# Nanobody changes against a peptidyl-prolyl cis-trans isomerase

The target is a peptidyl-prolyl cis-trans isomerase.

Target sequence: MTLTPDGLYYHDLALGTGEEAQLNDRVTIHYNGWHPDGTLFDSSVALEEPIQFVLGVREVILGWEVGIRGMKVGGRRILVIPPKLGYGSRGLPGVVPRNATLVFEVRLLDVRDQVLQSYRR

Starting nanobody, numbered sequentially along the chain: QVQLVESGGGVVQPGRSLRLSCAASGSVSRIRYMGWYRQAPGKQRELVASINVGSTITNYADSVKGRFTISRDNSKNTMYLQMNSLKPEDTAVYYCYAIALSPTAGLDESDYLYWGQGTQVTVSS

Modelled complex:
């Protein structure tokens, strides 16, 4: 596992060959989320509903912003996210405990330049 | 906005069963999880069970494992809690909750967490 300066651990399961996710890009991902004991708590894969967001504008937890930046389309990455980069001391009731470390698998499906989005209504 | 309507509470003798229902309406397409908390007099709310919208992930408190079963009917946006082998210790107000786990919700609880009104379950001889 690689440790980032922000305190995130990551490991690439597969390196992508496509577009690299950069600050202000719109990314489309699938993910699975586990507690450290291996219990699955969330999954976009199980719902067949990928999610889309812009990197660097605080639309998602900070651990995703740090951990997804630099991935290439087609890549799969494991993120180990400390509480300060996740849901902190509040957690999510019945889903994520207070002060929880979380494990995500992220699959980067698409990257779009934010410049193209400035032309939307 | 999600509205949750609970039903099925009541008074029963130890060893009997009850089935709670929680019907969701409103912006239901954003729901990722539903579940049950309970609160006994003088105690804090505690998780009883939770289930994701796809019914592939369930969680149970240790105190109810093997006795309670959570399920969801996708066509009716309704969640159920089957409570078997009820004990006096299960006496509590049971609250349905729903979580809209969205990357756009930020960290403000009011954007992603919804609660029902509660239904009383009393287990007494």
């Amino acid at each position: 596992m690689t440790l980032t300066p922000d305190g995130l651990y990551y490991h690439d399961l597969a390196l992508g060959t496509g577009e690299e996710a950069q600050l202000n890009d719109r990314v489309t991902i699938h993910y699975n989320g586990w507690h450290p004991d291996g219990t699955l708590f969330d999954s976009s894969v199980a719902l067949e509903e990928p999610i889309q967001f812009v990197l660097g504008v605080r639309e998602v937890i900070l651990g995703w912003e740090v951990g997804i930046r630099g991935m290439k389309v087609g890549g799969r990455r494991i993120l180990v996210i400390p509480p300060k980069l996740g849901y902190g001391s509040r957690g999510l009731p019945g889903v994520v405990p207070r002060n929880a470390t979380l494990v995500f698998e992220v699959r980067l499906l698409d990257v779009r330049d934010q410049v193209l989005q400035s032309y939307r209504r | 906005q999600v509205q949750l309507v609970e039903s099925g509470g009541g008074v029963v003798q130890p060893g009997r069963s009850l089935r709670l229902s929680c019907a969701a309406s409103g912006s239901v397409s954003r729901i990722r999880y539903m579940g049950w908390y309970r609160q006994a007099p003088g105690k804090q709310r505690e998780l009883v069970a939770s289930i994701n919208v796809g019914s592939t992930i369930t969680n149970y408190a240790d105190s109810v494992k093997g006795r309670f079963t959570i399920s969801r009917d996708n066509s009716k946006n309704t969640m159920y809690l089957q409570m078997n082998s009820l004990k006096p210790e299960d006496t509590a107000v049971y609250y349905c909750y729903a979580i809209a786990l969205s990357p756009t919700a930020g960290l403000d609880e009011s954007d992603y967490l919804y609660w029902g009104q509660g239904t009383q379950v009393t287990v007494s001889s």

All structures and binding changes here are computational predictions, not experimental observations.

## 1. Gly54 to Asn

Does changing the binder's Gly54 to Asn make it stronger or weaker than the parent, the best design so far?

Prediction: Neither; they are about on par. The change gives CDR2 a polar side chain, but neither design has a reliable placement on the target, so there are no contacts to compare. The starting design remains the parent.

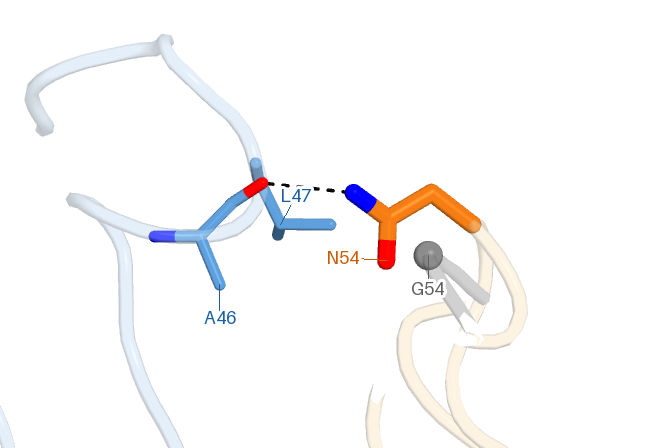
Gly54 to Asn near target Ala46 and Leu47, with the old side chain gray, the new one orange and target residues blue. These views use one predicted model apiece and draw its polar contacts as dashes; the text counts only contacts that most of the models share.

## 2. Tyr97 to Lys and Leu107 to Asp

Is it worth changing Tyr97 to Lys and Leu107 to Asp?

Prediction: Probably not; binding is expected to fall. Charges replace an aromatic and an aliphatic side chain in CDR3. Neither design docks convincingly, so contacts cannot explain the decline. Both changes are dropped.

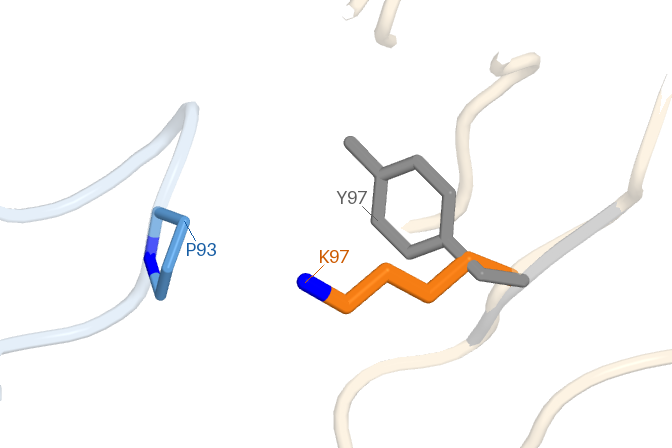
Tyr97 to Lys near target Pro93, with the parent laid onto the candidate's pose.

## 3. Arg32 to Val

Is Arg32 to Val a good or bad idea for binding?

Prediction: A bad one; modelled binding drops. A long, positive CDR1 side chain becomes short and hydrophobic. With both placements uncertain, no particular contact can be blamed. Arg32 stays.

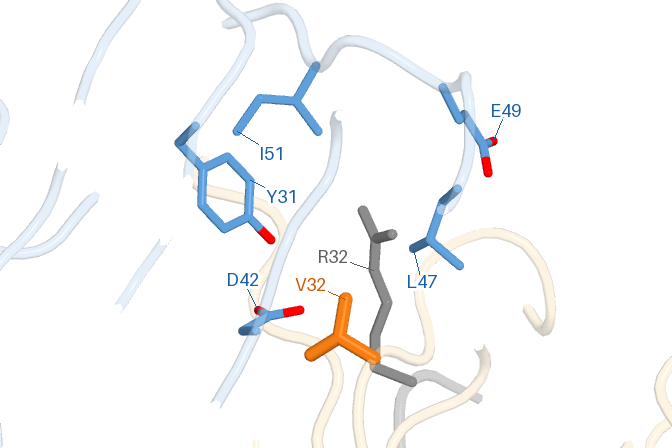
Arg32 to Val with target Tyr31, Asp42, Leu47, Glu49 and Ile51.

## 4. Arg32 to Ser

Which way does binding move with Arg32 to Ser?

Prediction: Downward. Again there is no dependable pose. Since polar Ser and nonpolar Val both fall short, the length or charge of Arg may matter. The parent is unchanged.

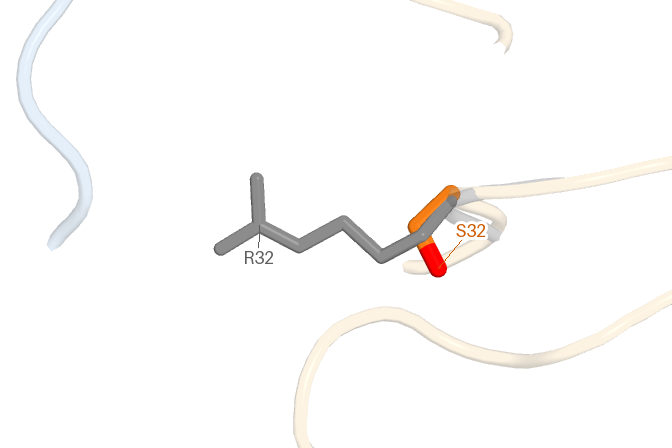
Arg32 to Ser, with the parent laid onto the candidate's pose and no target residue close enough to draw.

## 5. Asn52 to Leu and Leu101 to Ser

What happens to binding with Asn52 to Leu and Leu101 to Ser?

Prediction: It increases greatly, and the nanobody now takes a well-defined position. In CDR2, Leu52 rests against Asp42 on a target strand, while Ser101 in CDR3 makes no consistent contact. Leu may supply useful packing, and Ser may remove an awkward hydrophobic group, but their contributions cannot be separated here. This candidate becomes the parent.

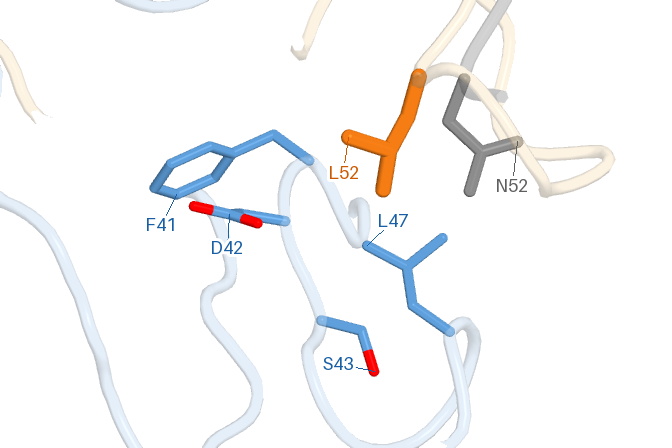
Asn52 to Leu with target Phe41, Asp42, Ser43 and Leu47.

## 6. Ser55 to Ala and Tyr97 to Phe

Do Ser55 to Ala and Tyr97 to Phe give a stronger or weaker binder?

Prediction: Much weaker, and the defined pose is lost. Each change removes a hydroxyl. In the parent, Ser55 in CDR2 only grazes target Leu47, whereas Tyr97 hydrogen-bonds to the backbone of target Pro93. Phe cannot make that side-chain bond, which makes it the likelier cause, though neither change is tested alone. Both are discarded.

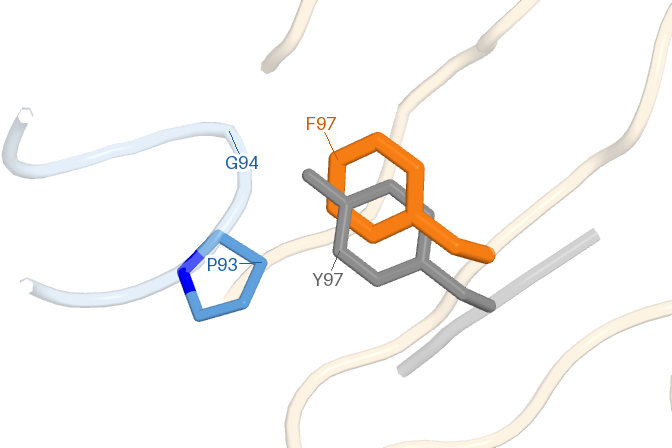
Tyr97 to Phe beside target Pro93 and Gly94.

## 7. Thr104 to Pro

Would Thr104 to Pro be worthwhile?

Prediction: Probably not; computed binding falls. Thr104 in CDR3 lies against target Arg58 and Glu59. Pro instead meets Val60, Ile61, Trp64 and Tyr87 and forms a backbone hydrogen bond with Ile61, while binder Tyr33 gains contact with target Asp42.

However, binder Asn59 loses its hydrogen bond to the target's Gly94 backbone, and binder Leu107 loses its backbone bond to target Arg90. The rigid Pro may reshape CDR3 at a cost that outweighs the new packing. Thr104 stays.

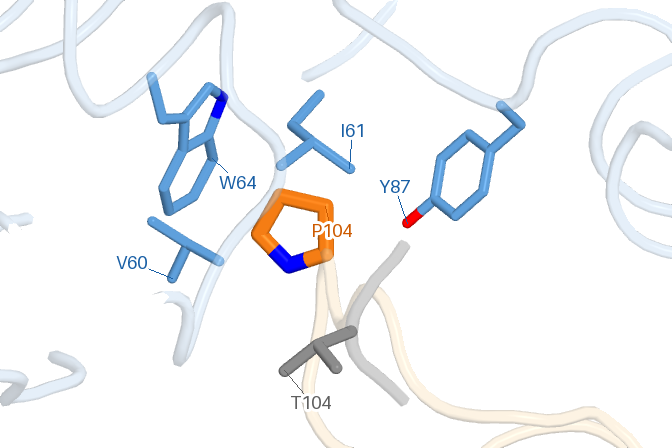
Thr104 to Pro with target Val60, Ile61, Trp64 and Tyr87, the parent laid onto the candidate's pose.

## 8. Tyr33 to Phe and Ser50 to Ile

Are Tyr33 to Phe and Ser50 to Ile good or bad for binding?

Prediction: Neither, really; it holds about steady. In CDR1, Phe33 gives up Tyr's hydrogen bond to the target's Phe41 backbone, keeps contact with Val95 and adds Asp42. In CDR2, Ile50 presses against target Gly94 where Ser hydrogen-bonded to its backbone. Binder Asn59 also loses its bond to Gly94. Added packing may offset the lost polar contacts. The parent is retained.

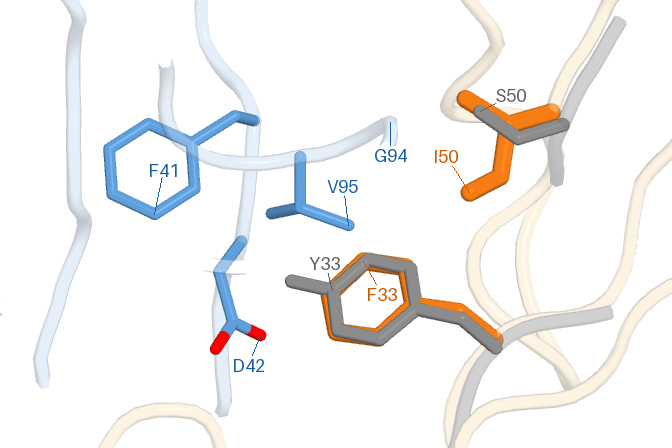
Tyr33 to Phe and Ser50 to Ile with target Phe41, Asp42, Gly94 and Val95.

## 9. Pro103 to Tyr

In which direction does Pro103 to Tyr shift binding?

Prediction: Upward. Pro103 in CDR3 touches target Leu92, whereas Tyr reaches Glu59, Val60 and Trp64. The neighbouring binder Thr104 gives up its contacts with target Arg58 and Glu59, but the large aromatic ring plausibly more than compensates by covering a partly hydrophobic patch. Tyr103 is carried forward.

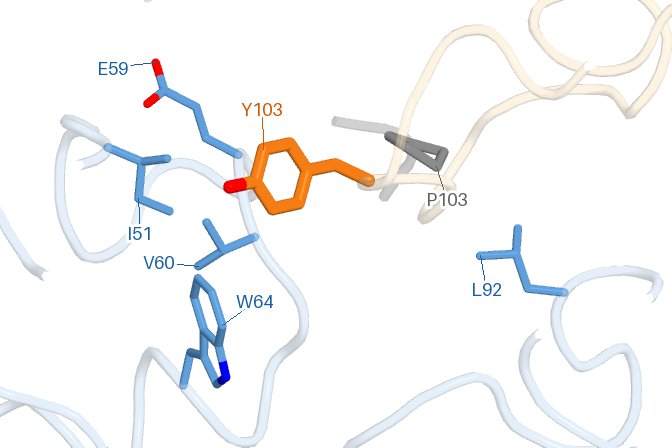
Pro103 to Tyr with target Ile51, Glu59, Val60, Trp64 and Leu92.

## 10. Arg32 to Lys

What does Arg32 to Lys do to binding?

Prediction: Binding increases. Like Arg, Lys hydrogen-bonds to target Tyr31 and forms a salt bridge with Asp42, so its own contacts do not explain the gain. Elsewhere, binder Tyr103 adds packing against target Arg58 and Ile61. The slimmer Lys may let the binder settle better while retaining the reach and charge that Val and Ser lack. Lys32 joins the parent.

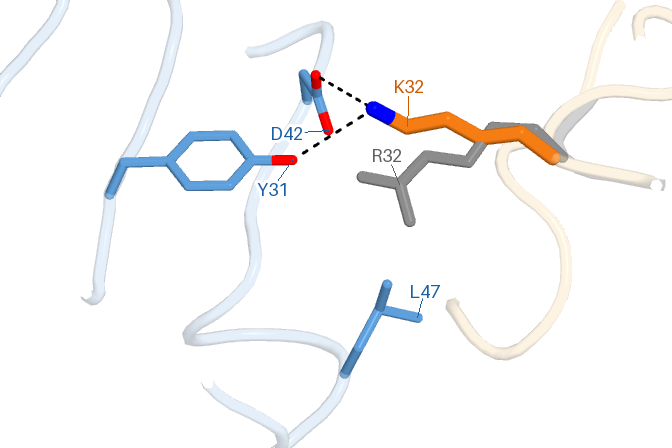
Arg32 to Lys with target Tyr31, Asp42 and Leu47.

## 11. Leu52 to Trp

Is the Leu52 to Trp candidate stronger or weaker than the parent?

Prediction: Far weaker, with no reliable placement. Leu52 fits against target Asp42 and the helix residue Leu47. Trp is also hydrophobic, but its rigid double ring is probably too bulky for that space. Leu52 stays.

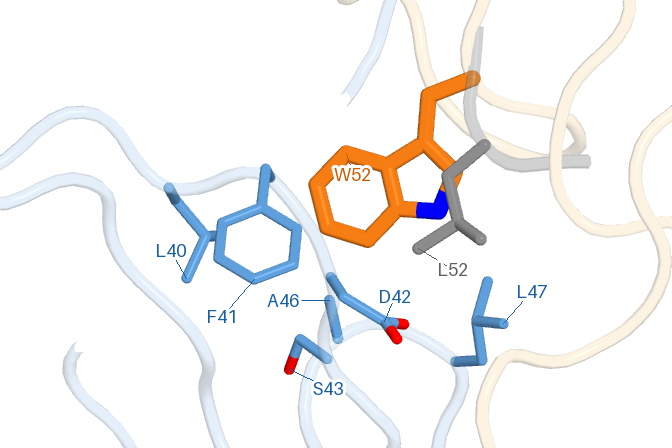
Leu52 to Trp with target Leu40, Phe41, Asp42, Ser43, Ala46 and Leu47.

## 12. Leu52 to Ser

Is Leu52 to Ser worth making?

Prediction: Probably not; a large loss of binding is expected. Ser only brushes target Phe41 and Asp42, and the packing against Leu47 disappears. Binder Lys32 loses both its Tyr31 hydrogen bond and its Asp42 salt bridge. Binder Tyr33 trades its bond to the Phe41 backbone for one to Asp42, and packs against Asp42 and Leu92.

These shifts suggest that a medium-sized hydrophobic residue at 52 also holds CDR1 in position on the target. The change is dropped.

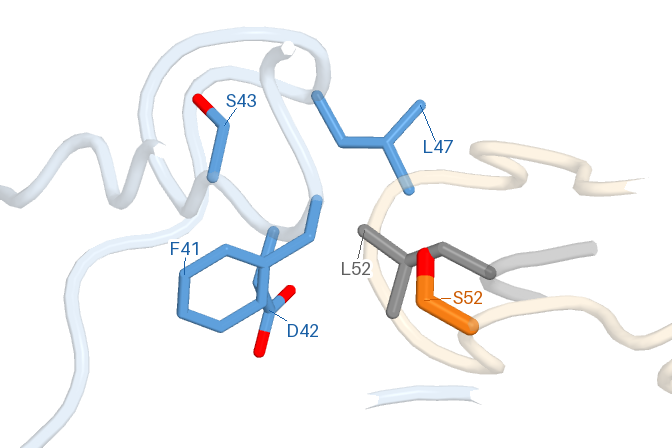
Leu52 to Ser with target Phe41, Asp42, Ser43 and Leu47.

## 13. Leu52 to Met and Tyr112 to Trp

Are Leu52 to Met and Tyr112 to Trp a good or bad idea?

Prediction: A good one; modelled affinity rises. Met, flexible and close to Leu in size, preserves the packing against target Asp42 and Leu47. In CDR3, Tyr112's hydrogen bond to target Arg90 gives way to Trp lying across Arg90, Leu92 and Pro93. That broader coverage could explain the gain, but neither change is isolated. Both are carried forward.

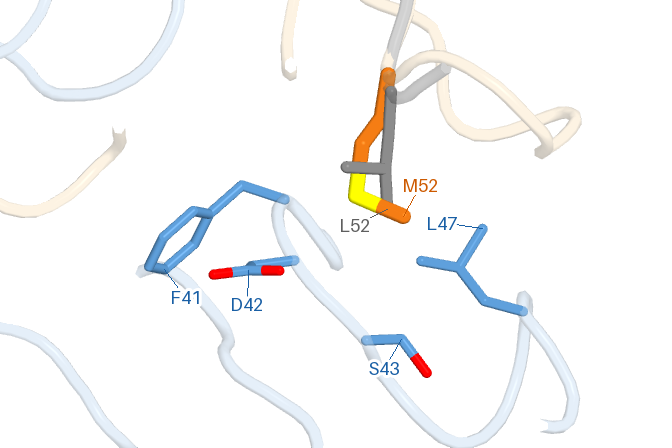
Leu52 to Met with target Phe41, Asp42, Ser43 and Leu47.

## 14. Lys32 to Ser and Tyr103 to Glu

Where does binding go with Lys32 to Ser and Tyr103 to Glu?

Prediction: Sharply downward, and the pose becomes uncertain. Ser lacks the charge for Lys32's salt bridge with target Asp42. Glu replaces a ring that hydrogen-bonds to the target's Arg58 backbone and packs along Arg58 through Ile61, and its charge may be repelled by Glu59. Either change could be responsible, and neither is kept.

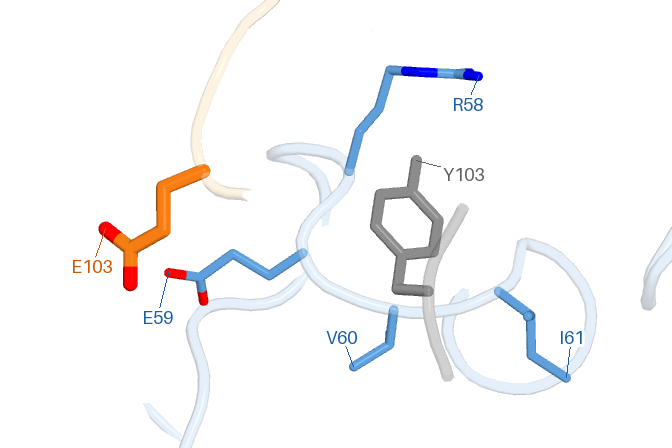
Tyr103 to Glu with target Arg58, Glu59, Val60 and Ile61, the candidate laid onto the parent's pose.

## 15. Ser50 to Thr and Ile57 to Tyr

What happens if Ser50 becomes Thr and Ile57 becomes Tyr?

Prediction: Binding decreases greatly. Both CDR2 positions keep their partners: Thr50 hydrogen-bonds to the target's Gly94 backbone, and Tyr57 packs against Leu40 and Phe41. Local contacts therefore do not explain the loss. Binder Tyr103, however, loses its packing against target Arg58, Glu59 and Ile61, so extra bulk in CDR2 may tilt the binder. The parent stands.

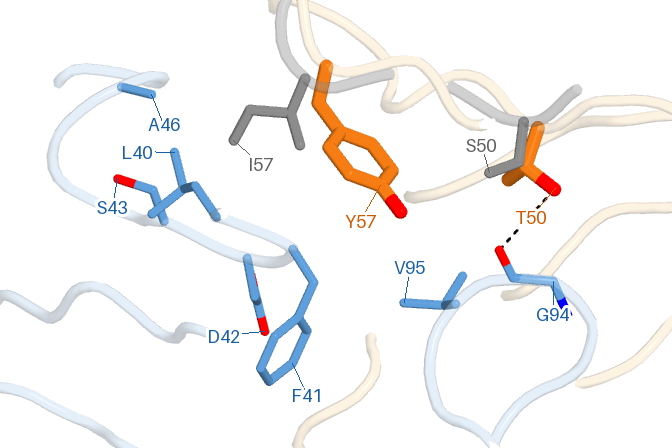
Ile57 to Tyr and Ser50 to Thr with target residues including Leu40, Phe41, Gly94 and Val95.

## 16. Lys32 to Pro and Tyr103 to Asp

Do Lys32 to Pro and Tyr103 to Asp strengthen or weaken the binder?

Prediction: They weaken it greatly, leaving no trustworthy pose. Pro cannot reproduce Lys32's bonds to target Tyr31 and Asp42, and it constrains the CDR1 backbone. Short, charged Asp seems a poor replacement for a ring covering target Val60 and Ile61. The two effects cannot be separated, and both changes are discarded.

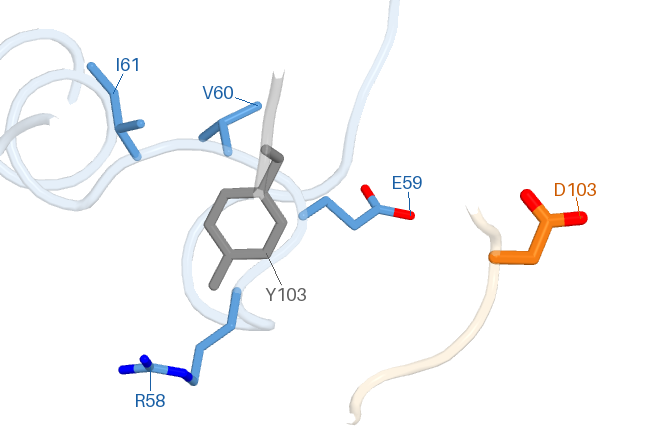
Tyr103 to Asp with target Arg58, Glu59, Val60 and Ile61, the candidate laid onto the parent's pose.

## The best design

Candidate 13 is the best overall, with a confidently modelled interface and far better predicted binding than the start. It carries Arg32 to Lys, Asn52 to Met, Leu101 to Ser, Pro103 to Tyr and Tyr112 to Trp.

Final sequence: QVQLVESGGGVVQPGRSLRLSCAASGSVSRIKYMGWYRQAPGKQRELVASIMVGSTITNYADSVKGRFTISRDNSKNTMYLQMNSLKPEDTAVYYCYAIASSYTAGLDESDWLYWGQGTQVTVSS

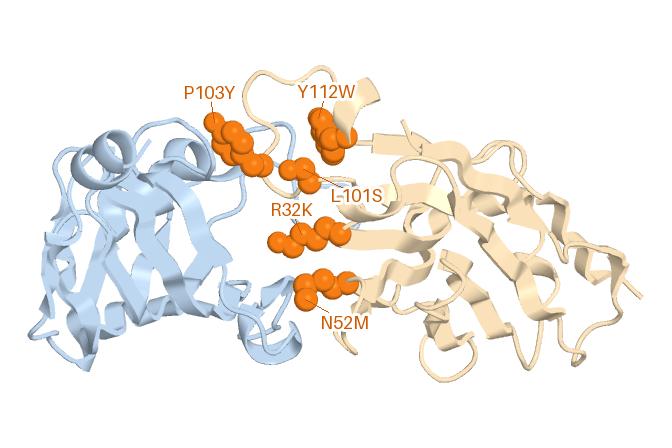
The final complex, with the target pale blue, the binder pale orange and side chains that differ from the start as orange spheres.

## What the predictions favor

Around target Asp42, the predictions favor a long, positive side chain at binder position 32, preferably Lys, and a medium-sized hydrophobic one at 52, Leu or Met. Binder Tyr33 and Ile57 contact the neighbouring Phe41.

Along the target's Arg90 to Val95 loop, they favor nonpolar packing combined with hydrogen bonds to the backbone. Binder Tyr97, Ile99, Trp112, Leu113 and framework Tyr37 gather around Pro93. Tyr97 bonds to its backbone, while Tyr37, Ser50 and Asn59 bond to that of Gly94.

At target Arg58 to Ile61, they favor an aromatic Tyr at binder 103, flanked by backbone hydrogen bonds from binder Ser102 and Thr104 to target Tyr87 and Arg90.

The predictions argue against Val or Ser at binder 32, Trp or Ser at 52, and Pro at 104. On evidence from paired changes only, they also discourage replacing Tyr97, placing an acid at 103, and combining Thr50 with Tyr57.